# Mutating a minibinder against an N-terminal E2 ubiquitin-conjugating enzyme

The target is an N-terminal E2 ubiquitin-conjugating enzyme, possibly just one domain of it. The site combines helices and loops, with both acidic and aromatic side chains. All structures and binding outcomes here are computational predictions, not experimental measurements.

Target: MAGLSPSERRLQKELMSLMKEPPPGVEVDFDLAEQNLLHWIINMEGAAGTLYEGERFQLQFKFSNKYPFDSPEVTFVGNNIPVHPHIYSNGHICLSILTDDWSPALSVQSVCLSIVSMLSSCKEKQRPPDNAFYVKTCNKNPKKTKWWYHDDSV

Starting binder, 94 residues: MEEVRRRLEELRRALEEAREFGGEEFEMLERKHRFIEEMVDDFLERLENAEQFSEEAKERIRRINEKRFIDRLESLAYQLSRFRERSLARRRRQ

Predicted structure:
Amino acid sequence: MAGLSPSERRLQKELMSLMKEPPPGVEVDFDLAEQNLLHWIINMEGAAGTLYEGERFQLQFKFSNKYPFDSPEVTFVGNNIPVHPHIYSNGHICLSILTDDWSPALSVQSVCLSIVSMLSSCKEKQRPPDNAFYVKTCNKNPKKTKWWYHDDSV
Amino acid sequence: MEEVRRRLEELRRALEEAREFGGEEFEMLERKHRFIEEMVDDFLERLENAEQFSEEAKERIRRINEKRFIDRLESLAYQLSRFRERSLARRRRQ
């Protein structure tokens, strides 16, 4: 039986790096990731001095067997989905590096830092202006839910 | 959304003109165009099928998303123009 796939080997290296030198406020659930390298839960804390100070969030990362050439599927999950103009109430994240700006040079750490940056730059907590439409219609097209719609970074 | 479709078609034609240069960057630009095209198609399908929203609400949502698509297409147009400029410069040096 073969050992880890190329994607799993890459993810194992990323997991070890995040265990050794985690970004501030970012904590990977290592037990879950070790059980399935293609499915991670990452805890994220809002940075001090931001609108999200003291808040804790959970991110779910799902990886295809083509990672890092395919982007990870990343959503907020759990009881506390942050209120942000680029985060839908169902946990979907409008961030271009998760879709058409993804590059194999990016990593789980890159994504986490981009999300922390997005949260930290927020000036007003509100949902996207099309939140109700997106959330209600996204469920009607299950074959299209694998695509993460991002906002323009205006 | 007519403006979005026009820009998609203009970029499709510009991509065909740039195909002779090829390479990984060209293929990336082609994939981005296809991704935006699929996003537009998916959005219009969802909007068409959203019977629970008034026509006034649908029009507001259409305008919001039209701006988002145009911004993405302008970014892609810029990337393609830079790719063409670099490709032509390489050809002239050789």
């Amino acid at each position: 039986m073969a050992g880890l796939s190329p994607s799993e080997r890459r993810l194992q290296k990323e997991l070890m790096s995040l265990m050794k030198e985690p970004p501030p406020g970012v904590e990977v659930d290592f037990d879950l990731a070790e059980q399935n390298l293609l499915h991670w839960i990452i805890n994220m804390e809002g940075a001090a001095g931001t609108l999200y100070e003291g808040e804790r969030f959970q991110l779910q990362f799902k990886f295809s067997n083509k990672y890092p050439f395919d982007s990870p599927e990343v959503t907020f999950v759990g009881n506390n989905i942050p209120v942000h103009p680029h985060i839908y109430s169902n946990g979907h994240i409008c961030l271009s590096i998760l879709t058409d700006d993804w590059s194999p040079a990016l990593s789980v750490q890159s994504v986490c830092l981009s999300i922390v940056s997005m949260l930290s730059s927020c000036k007003e907590k509100q949902r996207p202006p099309d939140n109700a439409f997106y959330v209600k219609t996204c469920n009607k097209n299950p074959k299209k839910t694998k695509w993460w719609y991002h906002d323009d970074s205006v | 959304m007519e403006e979005v479709r026009r820009r998609l078609e203009e970029l499709r034609r510009a991509l065909e003109e740039a195909r002779e240069f090829g390479g990984e960057e060209f293929e990336m630009l082609e994939r981005k165009h296809r991704f935006i095209e699929e996003m537009v198609d998916d959005f219009l399908e969802r909007l068409e099928n959203a019977e629970q929203f008034s026509e006034e609400a649908k029009e507001r949502i259409r305008r919001i998303n039209e701006k988002r698509f145009i911004d993405r297409l302008e970014s892609l147009a810029y990337q393609l123009s830079r790719f063409r400029e670099r490709s032509l410069a390489r050809r002239r040096r050789q």

Each mutant changes one binder residue in the best design so far and is compared with that design.

## 1. Arginine 46 to tyrosine

Arg46, in helix 2, lies against target Phe133 and Thr137 and hydrogen-bonds to the threonine. With tyrosine, the design is far less likely to bind, by the model. No reliable placement emerges, perhaps because a rigid ring cannot reproduce arginine's flexible reach and polar tip.

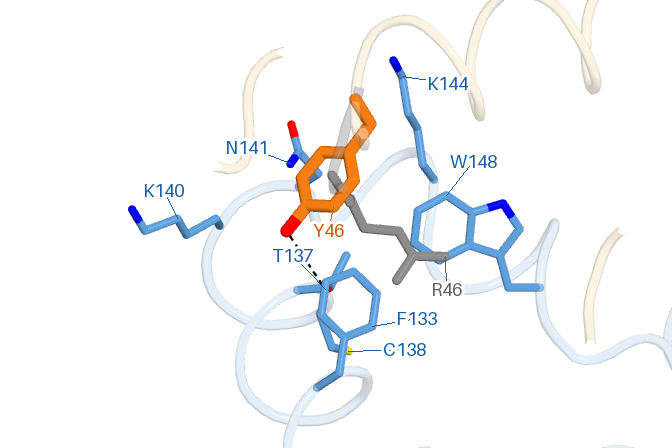
Arginine 46 (gray) to tyrosine (orange), with target residues in blue, including Phe133 and Thr137. Only one of the repeated predictions is pictured each time, with dashes for its possible hydrogen bonds; only those that persist from model to model count as bonds in the text.

## 2. Arginine 46 to glutamate

This mutation reverses the charge beside target Phe133 and Thr137. The model finds binding far less likely and cannot settle on a complex. Glutamate is shorter and lacks arginine's hydrogen-bond donors, so charge need not be the whole explanation.

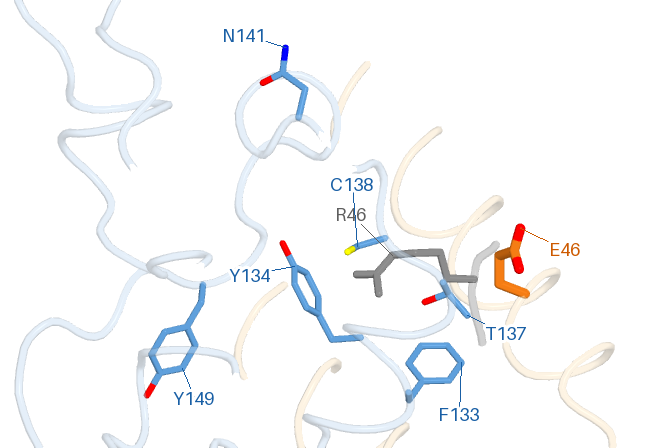
Arginine 46 to glutamate, near target Phe133 and Thr137.

## 3. Phenylalanine 53 to methionine

Phe53, in a binder loop, rests against target Ala132, Phe133 and Lys136. The mutant is less likely to bind, by the model. Methionine reaches only Phe133, and binder Ala50 loses touch with that ring. A broad aromatic face probably covers this patch better.

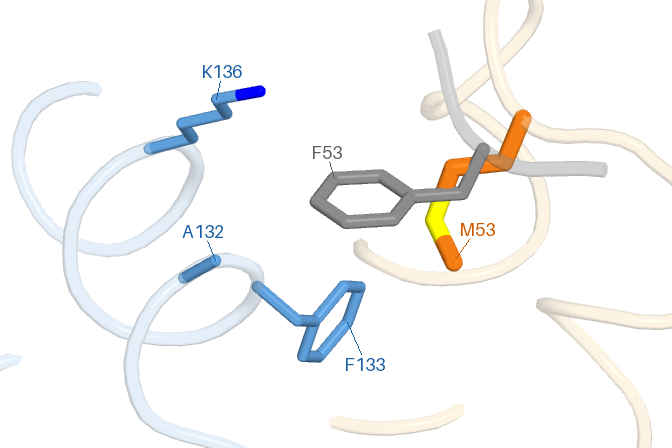
Phenylalanine 53 to methionine, with target Ala132, Phe133 and Lys136.

## 4. Asparagine 65 to glycine

Asn65, in helix 3, only grazes target Asp130. Predicted binding becomes less likely. Glycine makes no lasting contact, and a new salt bridge from binder Glu38 to target Lys146 does not compensate. Glycine may loosen the helix.

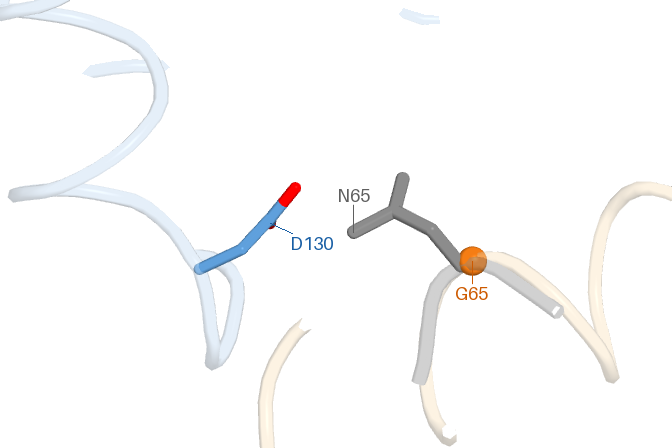
Asparagine 65 to glycine, beside target Asp130.

## 5. Phenylalanine 43 to tyrosine

Phe43, in helix 2, meets the ring of target Phe133. Adding a hydroxyl makes binding far less likely, by the model. Tyrosine still touches Phe133, but binder Arg46 no longer does, suggesting that the polar group disturbs a snug hydrophobic cluster.

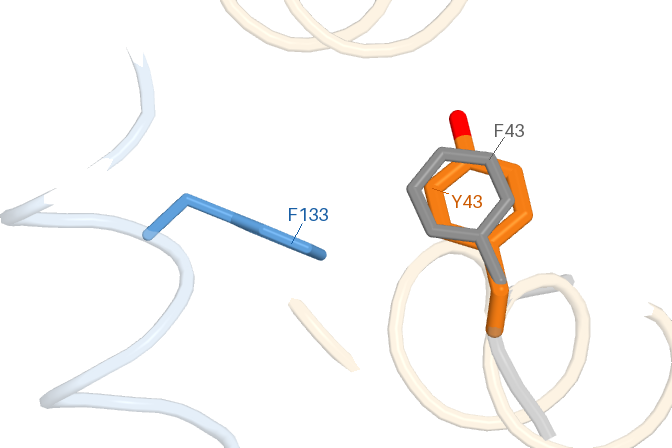
Phenylalanine 43 to tyrosine, with target Phe133.

## 6. Aspartate 42 to isoleucine

Asp42, in helix 2, sits against target Lys144. The model rates this mutant far less likely to bind. It yields no dependable complex, and a branched, greasy side chain may suit this polar spot poorly.

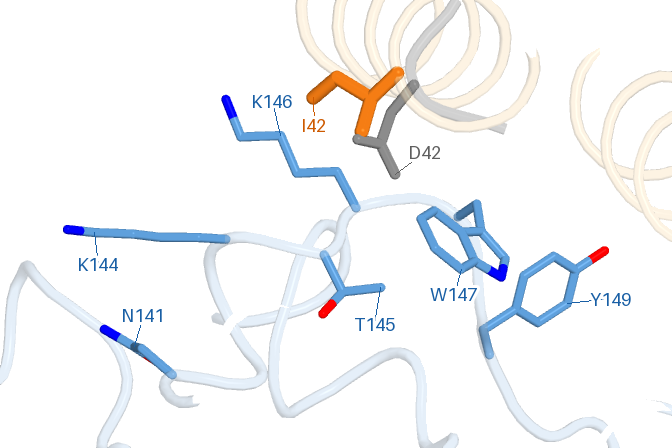
Aspartate 42 to isoleucine, near target Lys144 and Trp147.

## 7. Aspartate 42 to glutamate

Here the acid beside target Lys144 grows by one carbon. Binding is again far less likely in the model. Glutamate touches Lys144 and Trp147, but binder Arg46 loses its hydrogen bond to target Thr137. Together, the mutants at 42 suggest that aspartate's compact size matters.

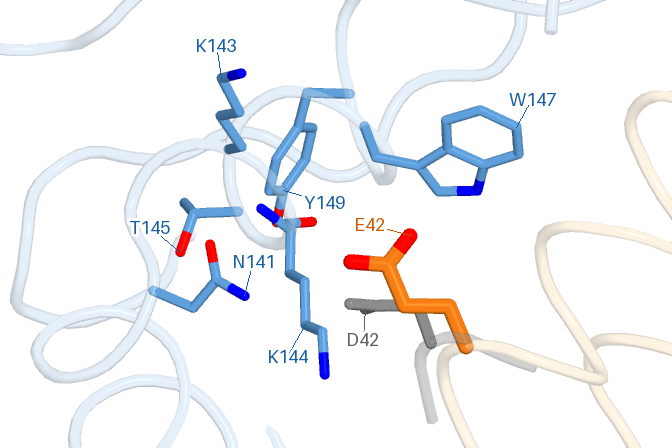
Aspartate 42 to glutamate, near target Lys144 and Trp147.

## 8. Glutamate 38 to leucine

Glu38, in helix 2, leans on target Trp147. By the model, leucine leaves the design less likely to bind. The binder shifts and leucine finds no steady partner, so the extra hydrophobicity apparently goes unused.

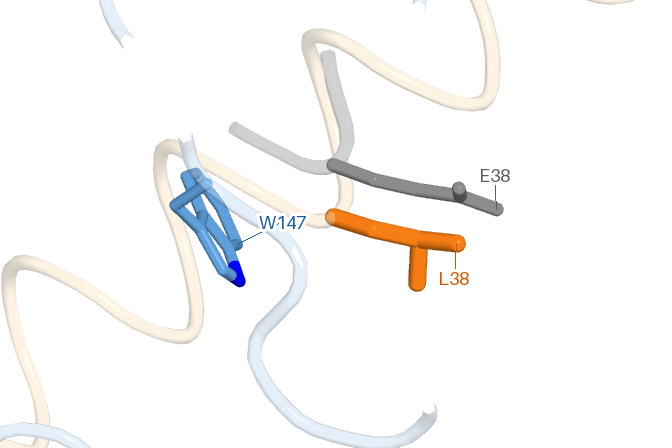
Glutamate 38 to leucine, with target Trp147.

## 9. Leucine 47 to isoleucine

Leu47, in helix 2, also contacts target Phe133. The modelled chance of binding stays about the same, and leucine is retained. Isoleucine keeps the contact, probably because it has similar greasy bulk, while binder Arg72 settles against target Asp100.

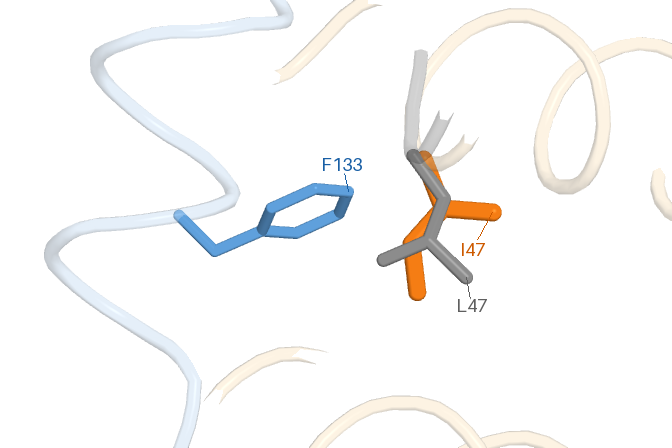
Leucine 47 to isoleucine, with target Phe133.

## 10. Arginine 46 to glycine

This removes the side chain that meets target Phe133 and Thr137. The result is far less likely to bind, by the model, and has no convincing placement. Lost contacts and a floppier helix could both contribute.

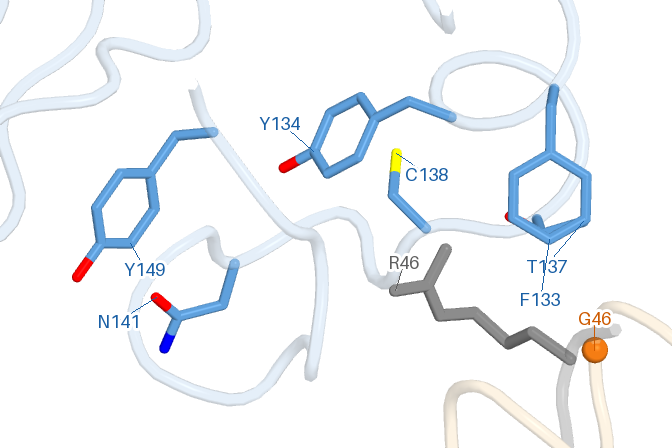
Arginine 46 to glycine, near target Phe133 and Thr137.

## 11. Arginine 46 to valine

A short, branched group replaces the arginine at target Phe133 and Thr137. The model makes binding less likely, though the drop is smaller than with the other replacements. Valine touches only Thr137, and the binder moves. Its Met39 and Asp42 gain target Trp147, while its Phe35 loses Thr99 and its Ala50 loses Phe133. Arginine's reach and hydrogen bond seem hard to replace.

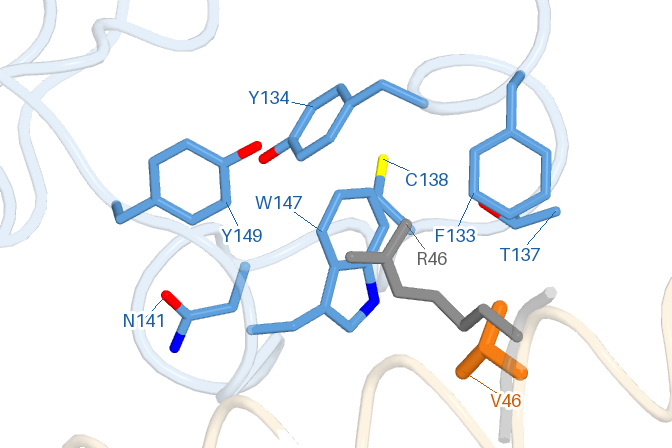
Arginine 46 to valine, near target Phe133, Thr137 and Trp147.

## 12. Glutamine 52 to glycine

Gln52, in the binder loop, brushes target Lys136 and Lys140. This mutant is more likely to bind, by the model, and becomes the best design so far. Glycine only skims Lys136, but binder Glu51 gains a backbone hydrogen bond to that lysine. Glycine's flexibility plausibly lets the loop turn to make it.

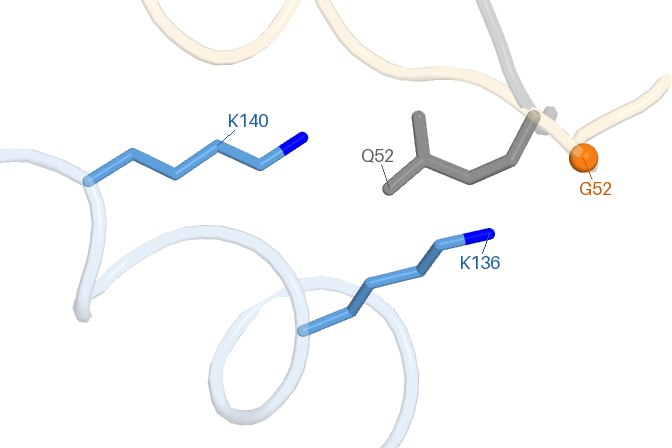
Glutamine 52 to glycine, with target Lys136 and Lys140.

## 13. Arginine 72 to methionine

Arg72, in helix 3, forms a salt bridge with target Asp100. Against the Gly52 design, the model judges binding far less likely. The binder shifts and methionine lands on target Trp148. The charge pair probably helps hold helix 3 in place.

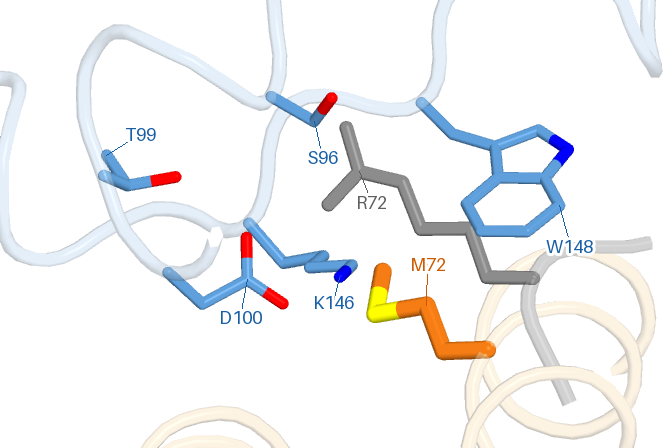
Arginine 72 to methionine, near target Asp100 and Trp148.

## 14. Phenylalanine 35 to methionine

Phe35, in helix 2, lies over target Thr99 and Asp100. Methionine makes the design more likely to bind, by the model, and joins Gly52 in the best design so far. It keeps both contacts as the binder repositions. Binder Ile36 and Met39 now reach target Asp100, and Arg72 reaches Ser96. A slimmer, flexible chain may let the helix nestle closer.

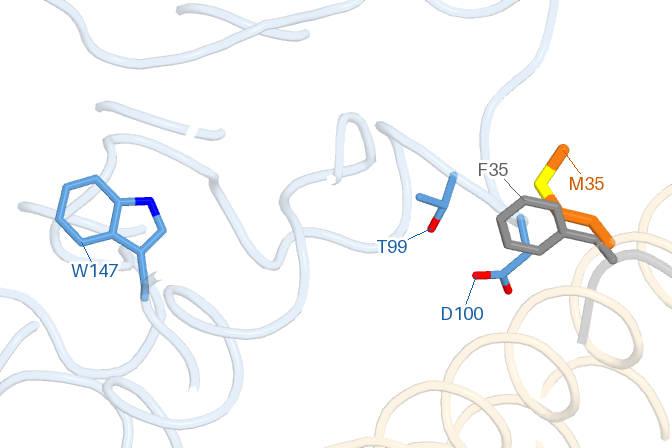
Phenylalanine 35 to methionine, with target Thr99, Asp100 and Trp147.

## 15. Alanine 50 to methionine

Ala50, in the binder loop, touches target Phe133. With methionine, predicted binding is far less likely. No trustworthy complex forms, probably because the cluster around Phe133 has little spare room.

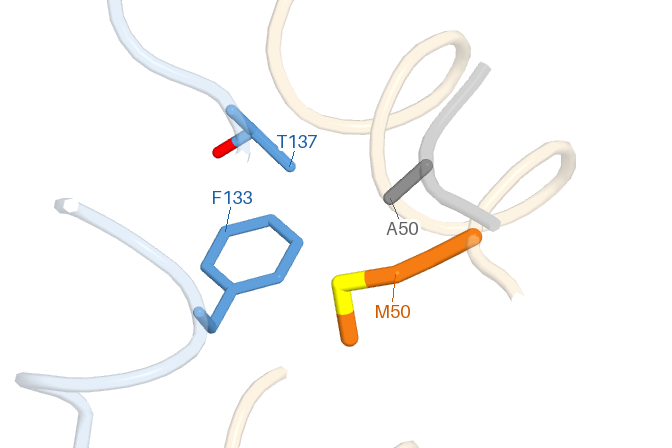
Alanine 50 to methionine, near target Phe133 and Thr137.

## What this target wants

The best design overall carries glutamine 52 to glycine and phenylalanine 35 to methionine. The model is confident in its interface and rates it more likely to bind than the start.

Final binder: MEEVRRRLEELRRALEEAREFGGEEFEMLERKHRMIEEMVDDFLERLENAEGFSEEAKERIRRINEKRFIDRLESLAYQLSRFRERSLARRRRQ

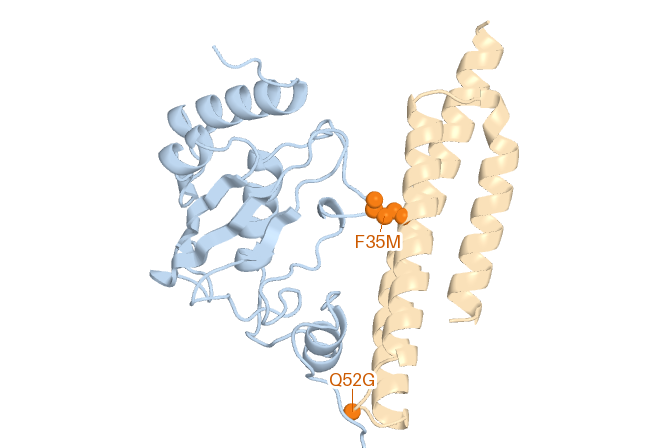
The final complex, with the target pale blue, the binder pale orange and the changed side chains as orange spheres.

The predictions favor a close hydrophobic fit around target Phe133, supplied by binder Phe43, Leu47, Ala50, Phe53 and Ile61. Keep phenylalanine at 43 and 53 and a small residue at 50, while 47 accepts leucine or isoleucine. Alongside, binder Arg46 hydrogen-bonds to target Thr137, and Gly52 appears to help the loop's backbone reach target Lys136.

For the target's acidic loops, the model favors positive partners: binder Lys32 at Asp101, Arg72 at Asp100 and Asp101, and Arg68 at Asp130, though only Arg72 is tested by mutation. Flexible Met35 suits target Thr99 and Asp100, and binder Asn65 ends up hydrogen-bonded to target Asp130.

The predictions argue against replacing binder Arg46 or Arg72, adding a hydroxyl at 43 or bulk at 50, enlarging Asp42, putting leucine at 38, or placing glycine at the helical positions tried.